Designing a minibinder against Cas2

A tryptophan on a β-strand marked one edge of the binding site on this Hyphomicrobiales Cas2, a CRISPR-associated protein. Beside it lay an arginine, an exposed helix and the loop leading into that helix. All structures and binding effects described here were model predictions, and experiments might show otherwise.

Target sequence: MAVYIVSYDLRAPGRDYSTLYARLGQWKAVRGLESVWFINWDTTPVKIRDDLRQYVDANDLLFVAELKGPSAWSGLYGNAAQMLVTWIDNGSR

Starting binder, 94 residues: SAYREIERLFKEMVKNGASESLLRELVRAANSPEFRNALGLYFADNIGPGKNYEAYKEIFRKLIEIAREEGLPKLQKAFEFILEKLLEIEKENQ

In silico complex, binder last:
Amino acid sequence: MAVYIVSYDLRAPGRDYSTLYARLGQWKAVRGLESVWFINWDTTPVKIRDDLRQYVDANDLLFVAELKGPSAWSGLYGNAAQMLVTWIDNGSR
Amino acid sequence: SAYREIERLFKEMVKNGASESLLRELVRAANSPEFRNALGLYFADNIGPGKNYEAYKEIFRKLIEIAREEGLPKLQKAFEFILEKLLEIEKENQ
Repeated sequence: MAVYIVSYDLRAPGRDYSTLYARLGQWKAVRGLESVWFINWDTTPVKIRDDLRQYVDANDLLFVAELKGPSAWSGLYGNAAQMLVTWIDNGSR
Repeated sequence: SAYREIERLFKEMVKNGASESLLRELVRAANSPEFRNALGLYFADNIGPGKNYEAYKEIFRKLIEIAREEGLPKLQKAFEFILEKLLEIEKENQ
């Protein structure tokens, strides 16, 4: 299991991105910021990117990275901070 | 905001039952991309992580039927996709 950060810049105002959000929800991703999600999953950044690309336009931007080093935050949505601490502890070594 | 209106409707339906009036109010609201986006976000934030799978499944099945009856294929497909993801979450939690 690894922890991934997923971020996007959605460039089509008025477009329906509900399927993007529902796909992230299916993975039990937690939304920590307006356009930043965290996932705890045994996968790869390429597999996450390729899957999510199906739900966005060609002009939309996606970024996926594994959290491997120290992380810091100040205020996150909902219970995202609690989930991150749990996942980092469980996935640490 | 669209997110708060979606939240209000779902909380009401889960607490007090999904009346036809509430379901049709949601169908009318979600007939716009802004509200469908809010629905997807609300799903990820609240419905998927929650424990009320039977209630939500019933709600989405009824929403799909109303969207089909009213000839709203984009909305019908959005509800169908969300229900599919909910069923997959439920299966994974077993």

The binder initially met Cas2 with two helices. From helix 3, Leu41 and Ala44 rested on that tryptophan, the target's Trp37, while Arg36 and Asp45 formed salt bridges with the target's Asp16 and Arg31. Helix 5 lay against the target's exposed helix, from Thr19 to Gln26. Each design was made from, and compared with, the best binder so far, here called the template. All swaps were in the binder.

1. With A78V and K85T, predicted binding suffered. In helix 5, Ala78 had only grazed the target's Ser18, whereas Lys85 had lain across its Ala22 and Gln26. The variant could not be placed reliably, so its contacts were unknown. Both new residues were β-branched, which helices tolerate poorly, and threonine lacked lysine's reach, but either swap could have been responsible.

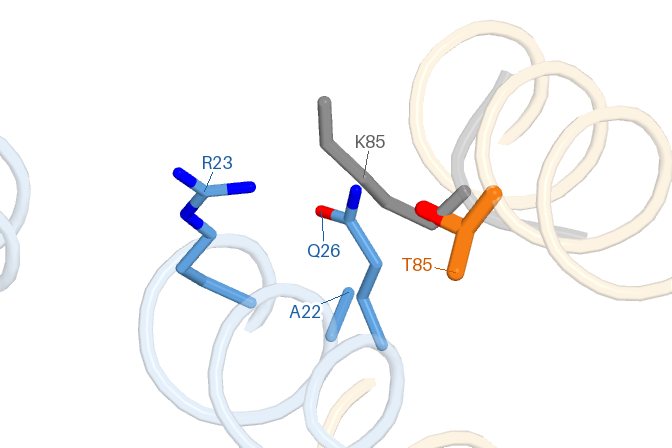
K85T near the target's Ala22, Arg23 and Gln26, with the variant laid onto the earlier pose (old side chain gray, new one orange, target residues blue). Dashes in these pictures mark polar contacts in a single prediction; the text follows the consensus of the predictions, so the two can differ.

2. The model suggested that F81M and E88V left affinity far lower than before. On helix 5, the Phe81 ring had covered the target's Thr19, Ala22 and Tyr55, and Glu88 had hydrogen-bonded to its Gln26. No dependable binding mode emerged. Methionine may have filled the ring's place poorly, and valine could not make the hydrogen bond, though the two effects were not separated.

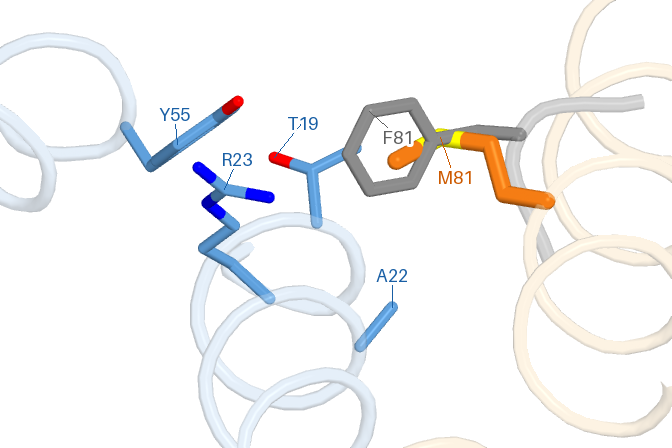
F81M with the target's Thr19, Ala22, Arg23 and Tyr55.

3. P49L gave a binder predicted to be looser than the template. Pro49, in the loop after helix 3, had made no consistent contact with Cas2, and the variant's placement was uncertain. Removing proline may have relaxed this particular version of the loop, but the contacts offered no explanation.

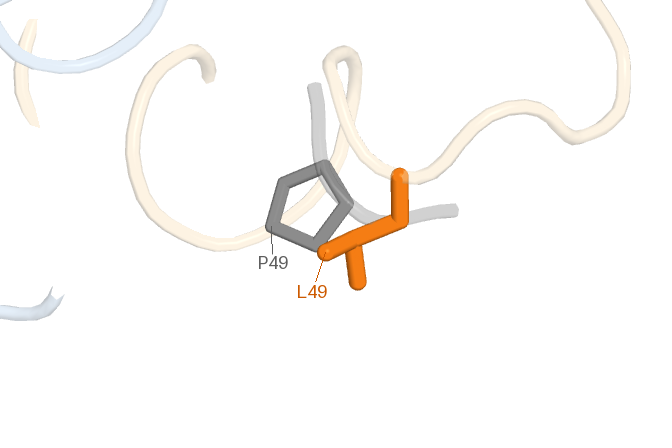
P49L, with no target residue close enough to draw.

4. Against E92A, the template was expected to remain the better binder. Glu92, near the end of helix 5, had only brushed the target's Gln26, and the alanine variant had no trustworthy placement. So light a contact hardly accounted for the loss, although a longer-range attraction to the target's Lys28 may have been removed.

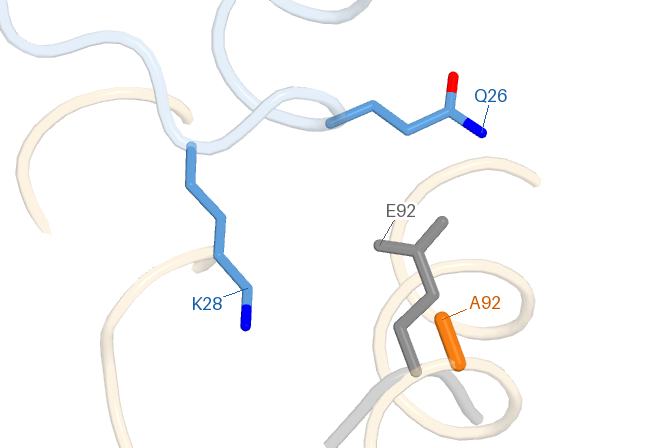
E92A with the target's Gln26 and Lys28.

5. With N37P and F43V installed, the design was predicted to be a far inferior binder. In helix 3, Asn37 had hydrogen-bonded to the backbone of the target's Arg15, Tyr17 and Ser18, and Phe43 had lain over its Ala22 and Gly25. The model found no convincing arrangement for the complex. Proline had no side-chain amide for those bonds and probably distorted the helix, while valine offered much less surface than a ring. Either could have sufficed.

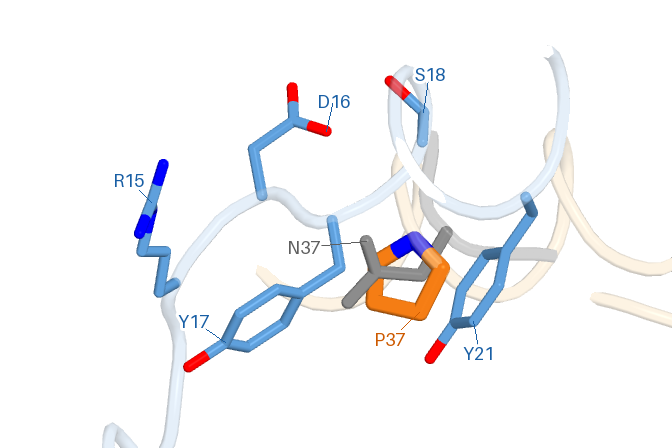
N37P near the target's Arg15, Asp16, Tyr17, Ser18 and Tyr21, with the variant laid onto the earlier pose.

6. In the design carrying F35Y and I89V, the predicted hold on Cas2 was stronger. Position 35, in helix 3, made no lasting target contact as either phenylalanine or tyrosine. In helix 5, Val89 sat against the target's Gln26 just as Ile89 had. These contacts did not explain the gain or assign it to one swap. Both swaps entered the template.

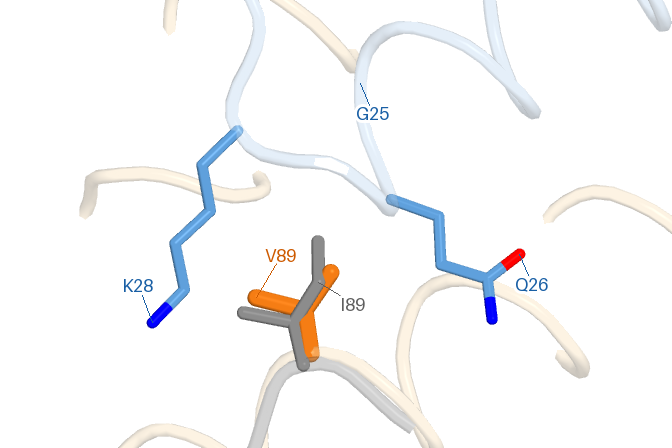
I89V with the target's Gly25, Gln26 and Lys28.

7. As for F43R and E88D, computed binding suffered badly. Phe43 had covered the target's Ala22 and Gly25, and Glu88 in this template still leaned on its Gln26. The variant could not be positioned with any certainty. Arginine presumably suited that small nonpolar patch poorly, and aspartate, one methylene shorter than glutamate, may have fallen short of the glutamine. The template was unchanged.

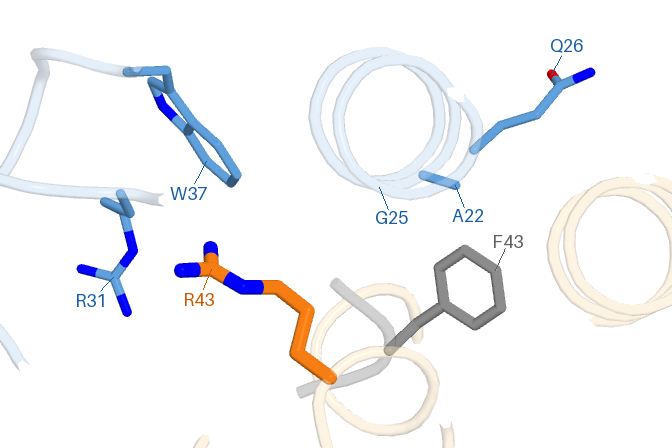
F43R near the target's Ala22, Gly25, Gln26, Arg31 and Trp37, with the variant laid onto the earlier pose.

8. According to the model, G48A left affinity higher than before. Gly48, in the loop after helix 3, had made no regular contact, but Ala48 settled against the target's Gly25. A glycine leaves the surface of a helix open, and a methyl group seemed well sized to cover it. Alanine may also have steadied the binder's loop. This design became the template.

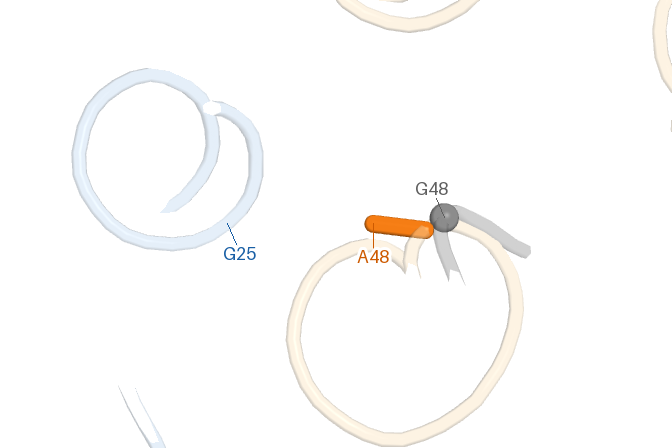
G48A with the target's Gly25.

9. Combining P49L with K85R produced a binder likely, by prediction, to be tighter than the template. Unlike proline, Leu49 reached the target's Lys28, whose long aliphatic stem could suit a nonpolar neighbor. Arg85 kept the contacts with the target's Ala22 and Gln26, including a hydrogen bond to Gln26 that Lys85 had by then acquired. It also lay against the target's Arg23, plausible despite the like charges because guanidinium groups can stack. P49L alone had lost ground in design 3, so its value may have depended on Arg85 or on intervening swaps such as G48A. Both swaps were carried forward.

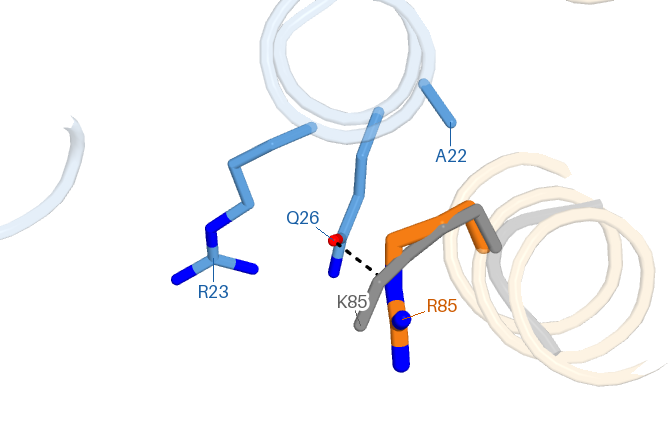
K85R with the target's Ala22, Arg23 and Gln26.

10. Set against F43N and A48Y, the template was expected to be much the better binder. Asn43 lost the ring's contacts with the target's Ala22 and Gly25, Tyr48 only skimmed Gly25 where alanine had fitted closely, and the binder moved on the target. A polar residue at 43 and a bulky one at 48 both seemed ill matched to this shallow patch, though neither was tested alone.

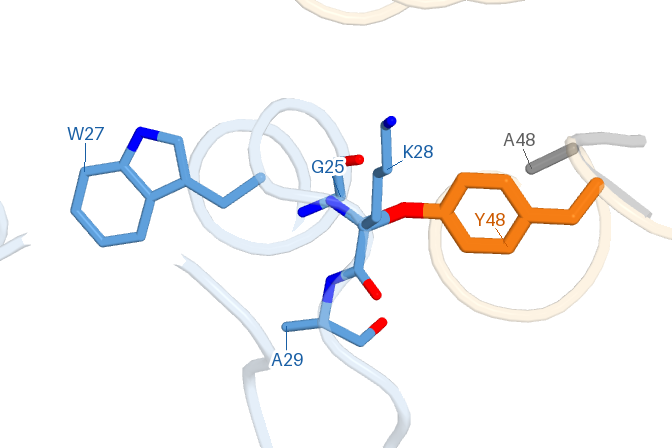
A48Y with the target's Gly25, Trp27, Lys28 and Ala29, with the old binder laid onto the new pose.

11. With A29V in place, the design was computed to be a greatly inferior binder. Position 29, in the binder's helix 2, had no persistent target contact before or after, and the binder's Pro33 even gained one with the target's Gly14. The interface did not explain the loss. Valine may have disturbed the binder's own helical packing.

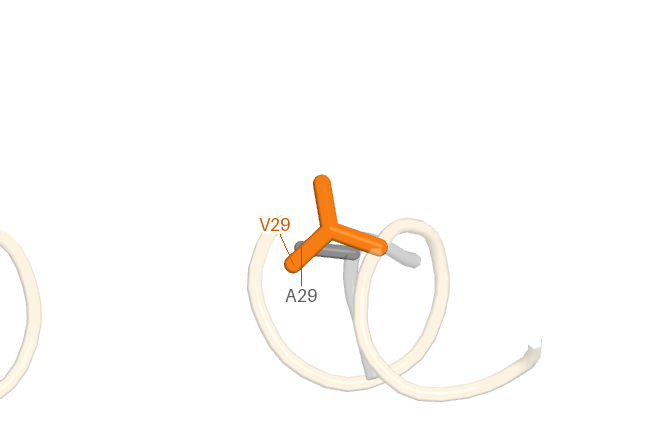
A29V, with no target residue near enough to be shown.

12. In the R85I variant, the modelled grip on Cas2 was much weaker. Ile85 still touched the target's Ala22 and Gln26 but gave up the Arg23 contact and the hydrogen bond to Gln26. The binder's Phe43 also came off the target's Gly25, and its Glu88 off Gln26, although Pro33 picked up the target's Gly14. Nonpolar contact apparently could not replace a long side chain with a hydrogen-bonding tip.

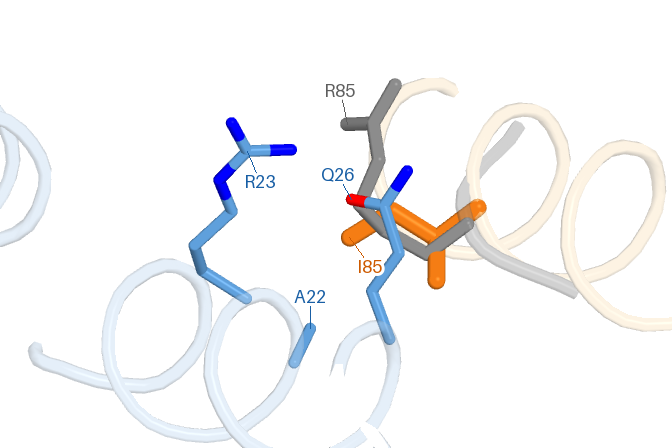
R85I with the target's Ala22, Arg23 and Gln26.

13. With I82T and E88D, predicted binding fell sharply. Position 82 in helix 5 grazed the target's Ala22 either way, while Asp88 left the target's Gln26 and only brushed its Lys28. The binder sat differently: Arg36 gained the target's Ser18, Arg85 reached its Lys28, and Glu92 formed a salt bridge with that lysine. However, the binder's Phe43 and Ala48 both left the target's Ala22–Gly25 patch. The new contacts seemed a poor trade, though the blame could not be divided between the swaps.

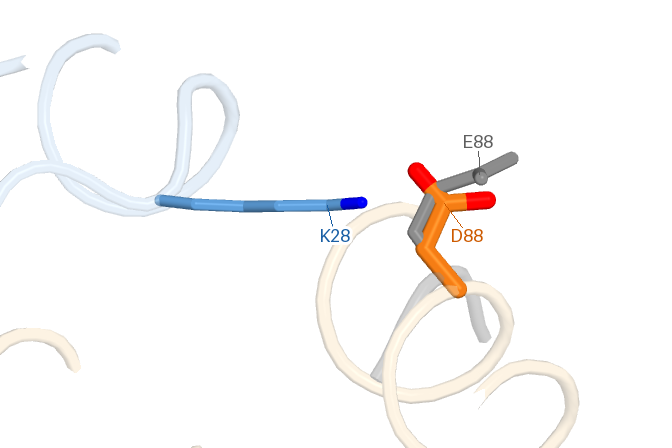
E88D with the target's Lys28, with the old binder laid onto the new pose.

14. The model put affinity far lower after R85Y. Tyr85 touched only the target's Gln26, without the hydrogen bond. The binder's Phe43 and Ala48 lost the target's Gly25, and Leu49 lost its Lys28. A rigid ring probably could not follow arginine's path along the target helix, and may have levered the binder's loop away.

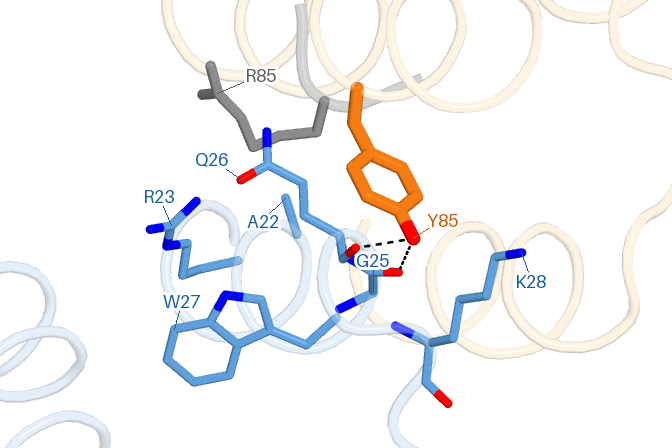
R85Y with the target's Ala22, Arg23, Gly25, Gln26, Trp27 and Lys28.

15. P33V with R36E yielded a binder predicted to be far looser than the template. Both helix 3 residues had rested on the target's Asp16. Val33 met the target's Gly14 instead, and Glu36 replaced the salt bridge with two neighboring negative charges. The binder's Asn37 also lost its side-on contact with the target's Tyr17. Charge repulsion was the likeliest cause, although P33V may have contributed.

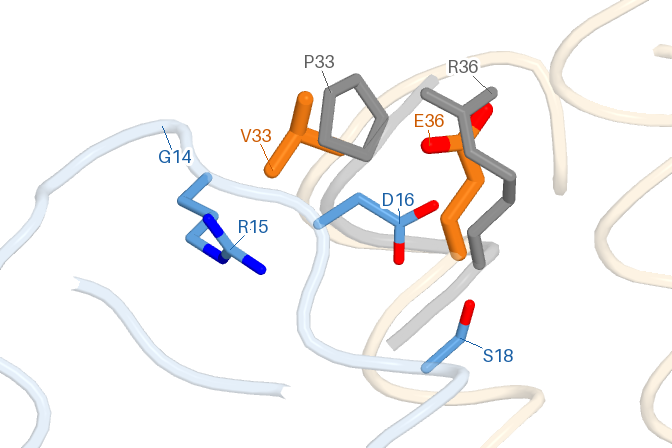
R36E and P33V with the target's Gly14, Arg15, Asp16 and Ser18.

16. Compared with the G40H and R85T design, the template was expected to bind far better. Gly40, in helix 3, had lightly touched the target's Ser18, Tyr21 and Ala22, probably leaving little room for histidine. Threonine was presumably too short to reproduce Arg85's contacts with the target's Ala22, Arg23 and Gln26. With no reliable model of the complex, both explanations remained tentative.

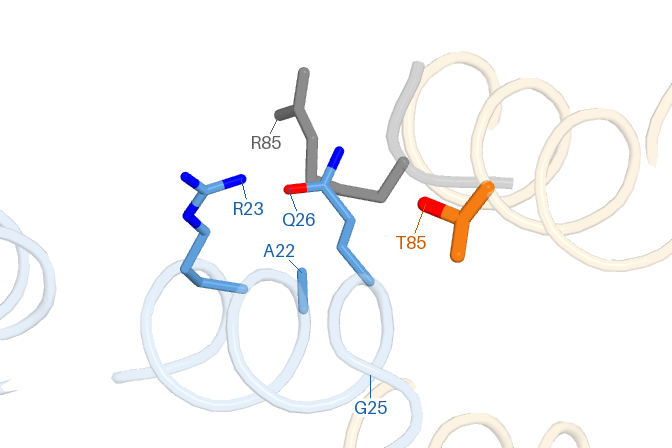
R85T with the target's Ala22, Arg23, Gly25 and Gln26.

The best binder was design 9, carrying F35Y, G48A, P49L, K85R and I89V. It was predicted to bind far better than the starting design, and its interface was modelled with confidence.

Final sequence: SAYREIERLFKEMVKNGASESLLRELVRAANSPEYRNALGLYFADNIALGKNYEAYKEIFRKLIEIAREEGLPKLQKAFEFILERLLEVEKENQ

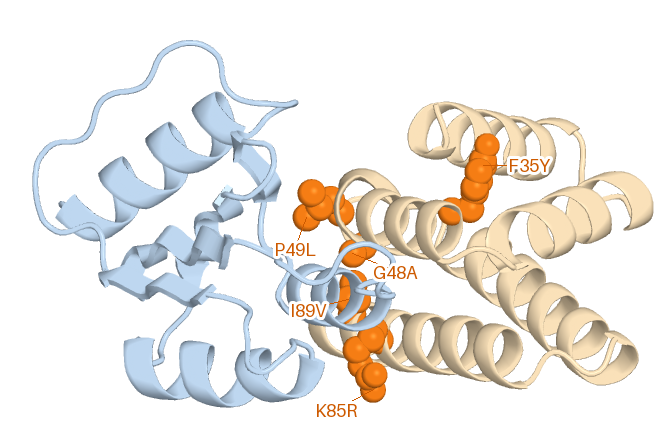
The whole final complex, with the target pale blue, the binder pale orange and the side chains that differ from the start as orange spheres.

Overall, the predictions favored close coverage of the target's exposed helix. On the binder, that meant aromatic rings at 43 and 81, a small methyl group at 48 and, in the final setting, leucine at 49 against the target's Lys28. Position 85 did best with a long, flexible hydrogen-bond donor reaching the target's Gln26, accompanied by Glu88 and Val89. At the target's loop, the favored binder offered a positive charge at 36 for Asp16 and an amide at 37 for the backbone. Its Leu41, Ala44 and Asp45, against the target's Trp37 and Arg31, were never varied.

The predictions most directly disfavored isoleucine or tyrosine at binder position 85, valine at 29 and alanine at 92. Paired swaps also argued, less decisively, against bulk at 40 or 48, negative charge at 36, proline at 37, a shorter side chain at 88 and the loss of either ring.